Fitting a minibinder to an MBL fold metallo-hydrolase

This site on an MBL fold metallo-hydrolase from Bacillaceae poses a mixed chemical problem: hydrophobic side chains to cover, a strand edge offering backbone hydrogen bonds, and charged groups nearby. A 73-residue minibinder meets it with a helix and several strands. All structures and binding effects here are computed and would need testing at the bench.

Target sequence: MLIKLYLTHLHLDHTIGIPDVWLTGSLPTGGKREQPLKIWGPKGTEKMMVHMNKAYKADLDARDDSGNGNVEGASNVANDIKEGIVYNKKGIEVIAFKVDHKSIEPAFGYRVNYKGHSVVISGDTRYNENLIKFSKGADVVIHEVAAAKPDNESESIANILDLHTTPEEAGKVFS

Starting binder: GRLTVDAAIVPFNPSDDADLTYEERIAAELSDGALVVADDDDDDDDELTLYVATPIRRKDGKKGALITTIRMS

Predicted starting complex, target first:
């Protein structure tokens, strides 16, 4: 089993789970991963993983010194990427394209092409022309939508909604 | 080639984690902030599997995830 992660952006809700899936994923009772976890993401992904390795050094060293556990499975390979083709092997093509998540840059959506089919994921994004461009001809598009009930007037909700695509805007993407 | 799309609602709490595959757990824990690409092919099918999770509220008010699984072959 080869597992590759393509991060859309580095907000906490998408990254705080990484130590769990990374470190427990190499355990027999977890993911049984025997190869490094491979991660692609926006600039800052490599630096984040360097510091995570330092944070868990005691556990990682204990696995290496004792000969217990899978040392390769406990490792990771992280790659900072830019827009464009970020993986193109074995007929698998992964294309990163910029999207608009206002508060964090860069943020990416992804298009995956394989065996004559194509899948697009938007990630968290405001309405943007680049997503429309990279969704053309796709077999599947997975697009986020955010809304609040009409009587929800809090400033914190309005600030959250400003980072996302509304139902009306999503309708324009798919028209 | 073939493309299939399957979607399932899964519980997002510790007592239900035993029902998730590792790939599904990765998707659920990272939410829609990651695309999970798995090559689970032992060379017979050349199948590529994609996982994406979306956070949802379940009918009972507990958190869950809608996991979309896309198989390409």

Every swap is made in the binder and compared with the working design, the best so far.

1. Does D16→Y compromise recognition of the target? No, predicted recognition is unaffected. This loop aspartate has no stable partner, whereas tyrosine hydrogen-bonds to target T24 and rests against T24 and G30. The added contact brings no clear benefit, and D16 stays.

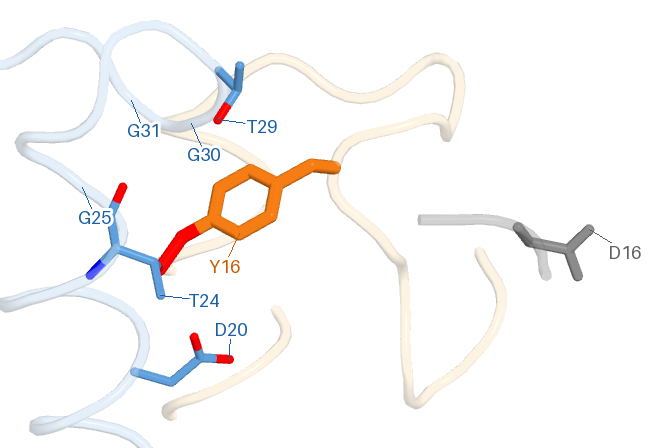
D16→Y near target T24 and G30, with the old binder overlaid on the new pose, the old side chain gray, the new one orange and target residues blue. Each close-up shows one of several predicted models, with close polar atoms joined by dashes; some don't hold up in repeat predictions, and the text doesn't count them.

2. Is a variant with G33→T, A34→M and I70→W likely to gain or lose affinity? It is likely to lose a great deal. Loop residue 33 gives up its backbone hydrogen bonds to target T8 and H14, and neighboring M34 only grazes target L5. Strand residue 70 shifts from target V119 to V140 and I142. Losing glycine's flexibility may disrupt the backbone pairing, but the swaps share the blame and are all dropped.

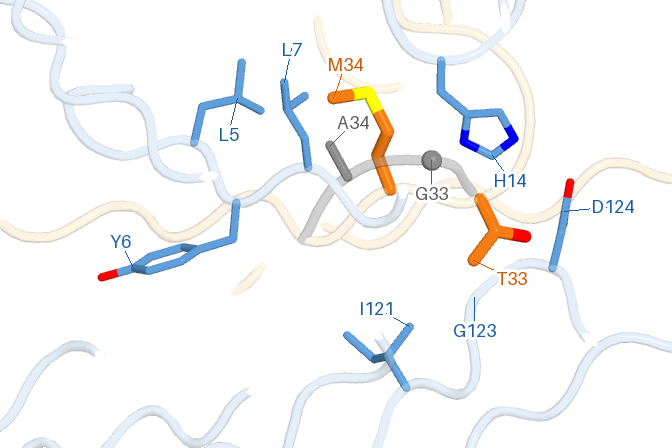
G33→T and A34→M with target L5, Y6, L7 and H14.

3. Are E23→R, V37→M and T68→I tolerated without loss of affinity? Yes, predicted affinity is about unchanged. Helix residue 23 moves from target I3 to M1. Strand residue 37 keeps its backbone bond to target K4 and extends its reach to Y87, I92 and V94, while residue 68 still meets target I142. Despite the broader coverage, none is kept.

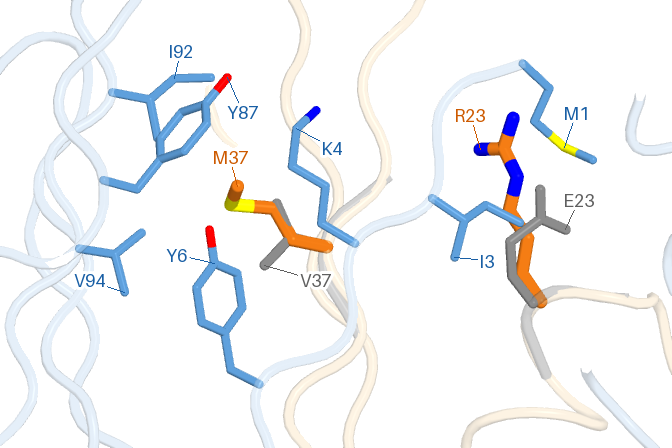
V37→M and E23→R with target M1, I3, K4, Y87, I92 and V94.

4. Does A34→M alone weaken or strengthen the binder's grip? It weakens the modelled grip. Alanine, on the second strand, only brushes target Y6, L7 and T8; methionine lies against L5, L7 and I18. Binder L30 gains target V21 as binder E29 loses it. Bulk here may disturb the seating of the helix, and alanine stays.

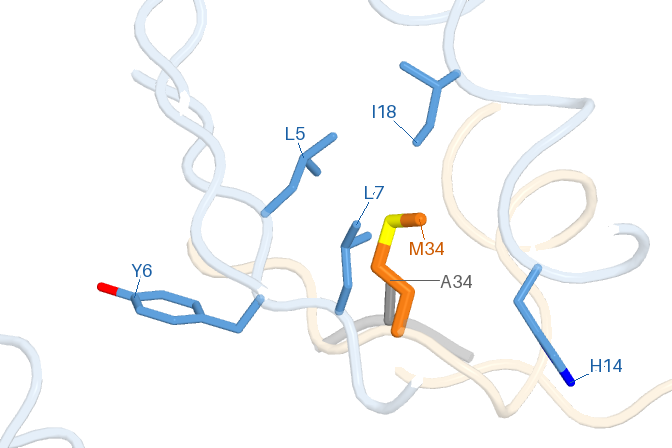
A34→M with target L5, L7 and I18.

5. How do Y22→F, R25→I and L35→F look for binding? Poor: predicted binding deteriorates. Without its hydroxyl, helix residue 22 no longer hydrogen-bonds to target R33 or the V21 backbone. Residue 25 forfeits a salt bridge to target D20 and a hydrogen bond to T24. Strand residue 35 keeps its partners and adds target V112. The lost polar bonds are a plausible cause, though not isolated, and the set is discarded.

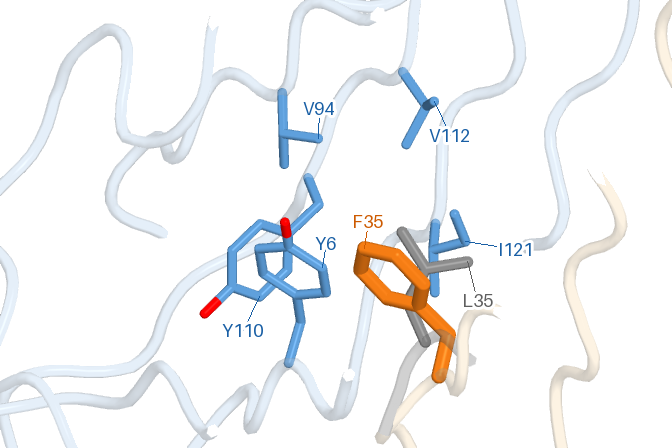
L35→F with target Y6, Y110, V112 and I121.

6. Does I70→V compromise recognition? No, computed recognition holds. Both side chains on the fourth strand touch target V119, so isoleucine's extra carbon seems dispensable. The working design keeps I70.

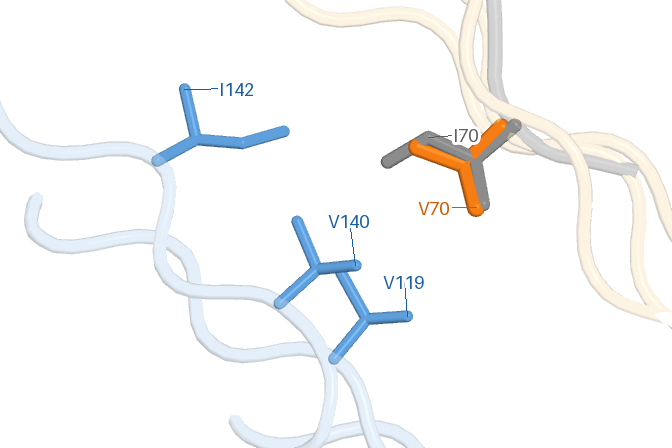
I70→V with target V119, V140 and I142.

7. Is the E23→P variant likely to gain or lose affinity? It is likely to gain. Glutamate lies against target I3, and proline contacts both I3 and M1. An uncharged ring suits these hydrophobic neighbors and may also steady the start of the helix. P23 enters the working design.

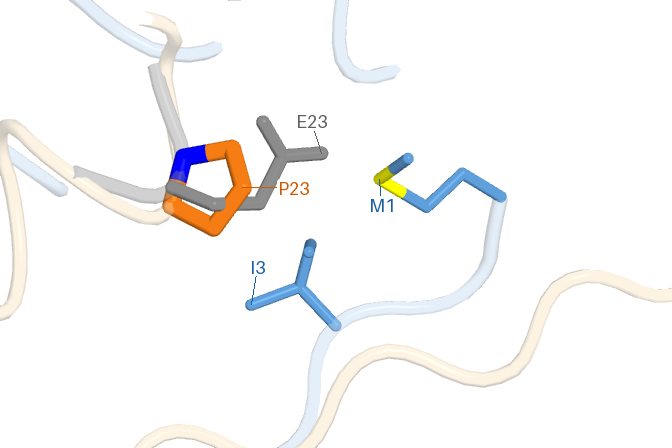
E23→P with target M1 and I3.

8. Is L3→I tolerated without loss of affinity? Yes, with predicted affinity unchanged. On the first strand, leucine touches target H117, D139 and V140, while isoleucine retains only H117. The other contacts apparently matter little. L3 remains.

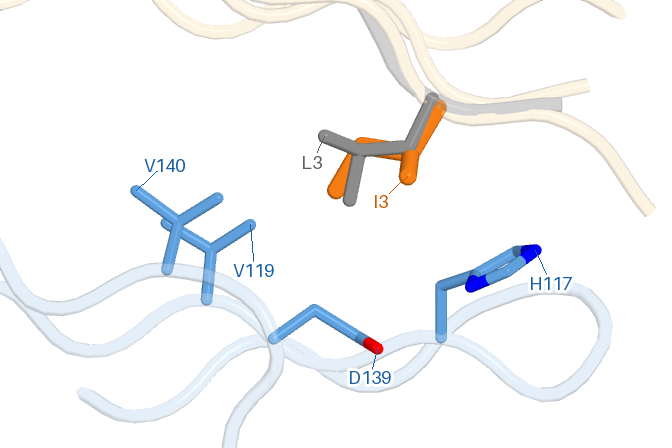
L3→I with target H117, D139 and V140.

9. Would E47→D weaken or strengthen the grip? Neither, the modelled grip is essentially unchanged. This loop glutamate just skims target Y114, and the shorter aspartate has no lasting contact. Little seems to be at stake, and E47 stays.

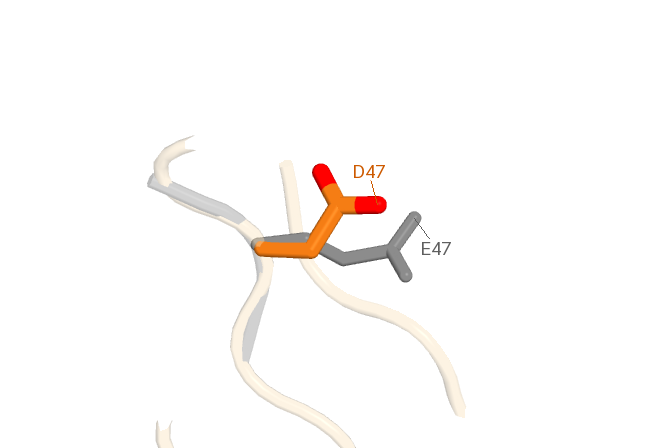
E47→D, with no target residue near enough to draw.

10. How do D40→P, D46→P and T54→E look for binding? Promising: predicted binding improves. In the loop, residue 40 goes from no stable contact to grazing target I92 and Y114. Residue 46 keeps its backbone bond to Y114 and now leans on target K115. Strand residue 54 has no steady partner before or after. The prolines may stiffen an acidic loop, but no swap can be credited alone. All three join the working design.

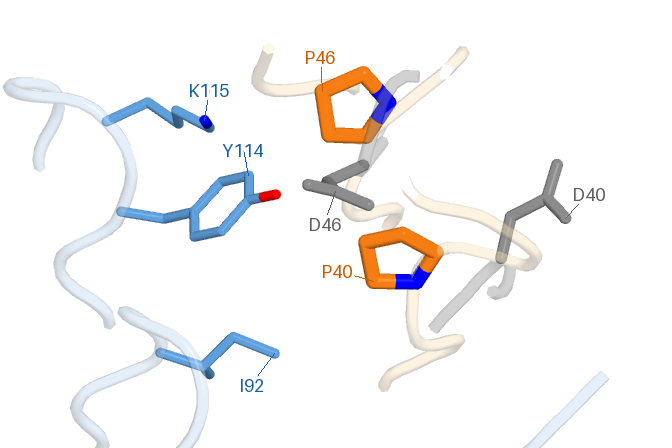
D46→P and D40→P with target I92, Y114 and K115.

11. Do D19→S, D32→G and D39→E compromise recognition? No, predicted recognition is unaffected. Among these loop positions, 19 stays out of contact. Glycine at 32 gives up hydrogen bonds to target T8 and H14 but removes a negative charge near target D124 and E144. E39 preserves the salt bridge to target K4 and adds a hydrogen bond to Y87. Gains and losses may cancel, and none is carried forward.

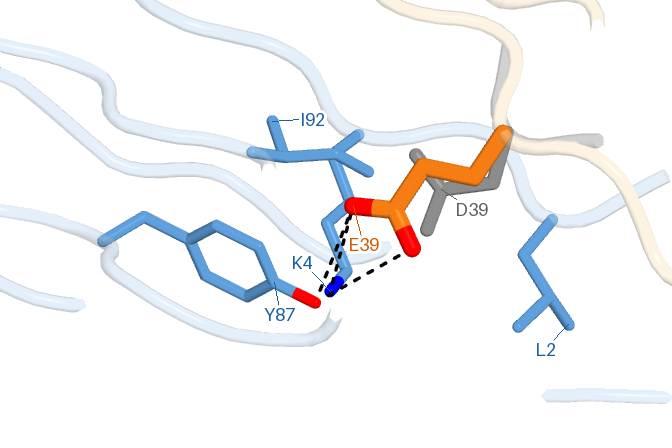
D39→E with target L2, K4, Y87 and I92.

12. Is the I26→K variant likely to gain or lose affinity? It is likely to lose. Isoleucine reaches from the helix to target L5 and V21; lysine keeps V21 but trades L5 for a salt bridge to target D20. Binder Y22 and R25 also lose hydrogen bonds. The charge pair seems a poor substitute for hydrophobic fit here, so I26 stays.

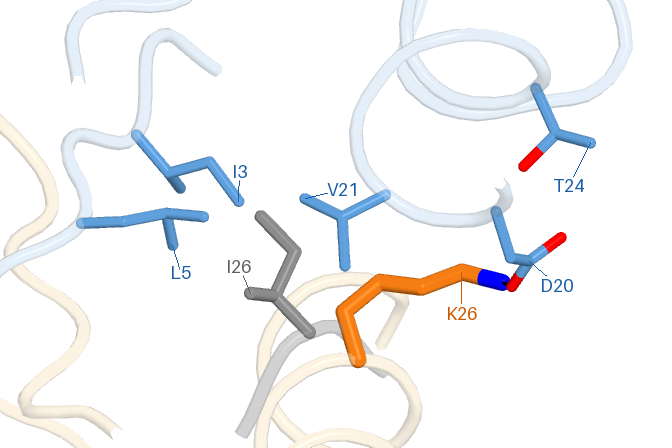
I26→K with target L5, D20 and V21.

13. Is E29→K tolerated without loss of affinity? Yes, computed affinity is about the same. This helix glutamate sits near the like charge of target D20, and lysine forms a salt bridge instead while still touching target V21. The contacts do not explain why this brings no gain. E29 remains.

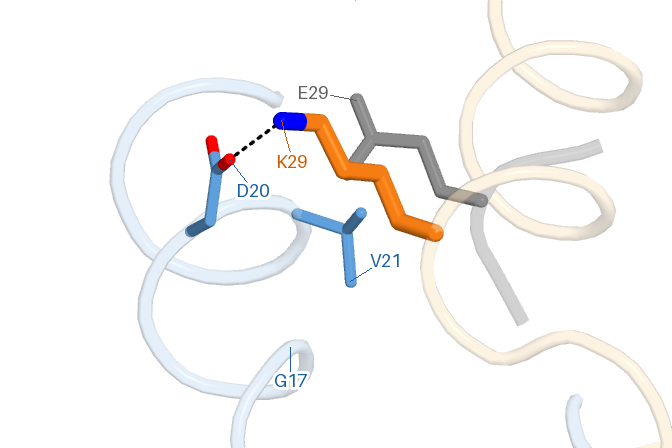
E29→K with target G17, D20 and V21.

14. Do P23→R, L35→N and V52→A weaken or strengthen the grip? They greatly weaken the predicted grip. Residue 23 leaves target I3 for M1. N35 keeps its backbone bond to target Y6 but loses leucine's hydrophobic contacts with Y6, Y110 and I121. On the third strand, A52 scarcely reaches target I121 and I142, which valine covers. Uncovering this patch probably contributes, though the effects cannot be separated. All are rejected.

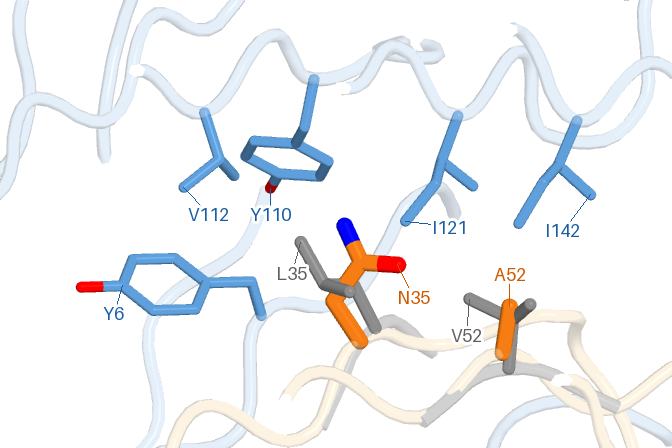
L35→N and V52→A with target Y6, Y110, I121 and I142.

15. How do D32→E, V36→M and E54→Q look for binding? Poor: modelled binding worsens. E32 loses hydrogen bonds to target T8 and H14 yet remains near acidic D124 and E144. Strand residue 36 adds target I3 to its L5 contact, and previously unengaged residue 54 now touches target I142 and bonds to the H143 backbone. Binder Y22 loses I3 and its bonds to target V21 and R33. The losses may outweigh the additions, and the set is dropped.

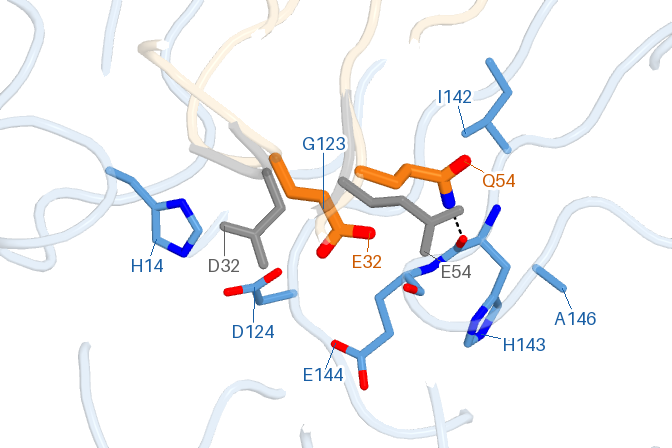
D32→E and E54→Q with target H14, D124, I142, H143 and E144.

The best design overall comes from trial 10 and carries E23→P, D40→P, D46→P and T54→E.

Final binder: GRLTVDAAIVPFNPSDDADLTYPERIAAELSDGALVVADPDDDDDPELTLYVAEPIRRKDGKKGALITTIRMS

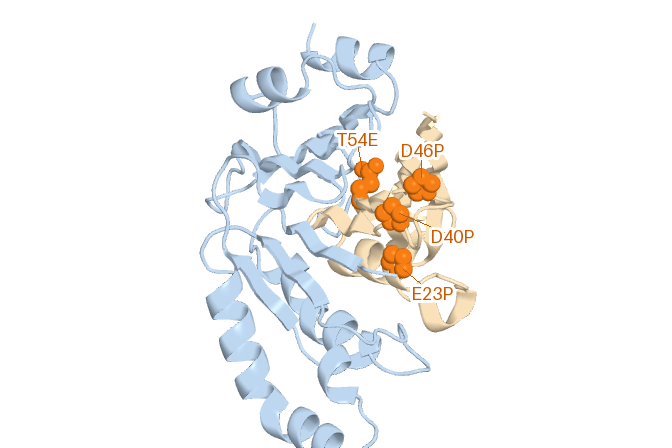
The final complex, with the target pale blue, the binder pale orange and side chains that differ from the start as orange spheres.

What does this target want? The predictions favor backbone pairing from binder G33, L35, V37 and D39 to target T8, Y6, K4 and L2, with small residues at 33 and 34. They favor hydrophobic side chains at binder 35 and 52 over target I121, and at 26 against target L5 and V21, while binder L48, L50, I70 and M72 cover the surface around target Y114 and V119. On the helix, they favor proline at 23, with Y22 and R25 providing polar bonds to target V21, R33, D20 and T24. Prolines at 40 and 46 are favored as a set with E54. They discourage bulk at 34, lysine at 26, and combinations that strip away the helix's polar bonds or uncover the hydrophobic patch. Extra contacts or salt bridges alone do not reliably improve predicted binding.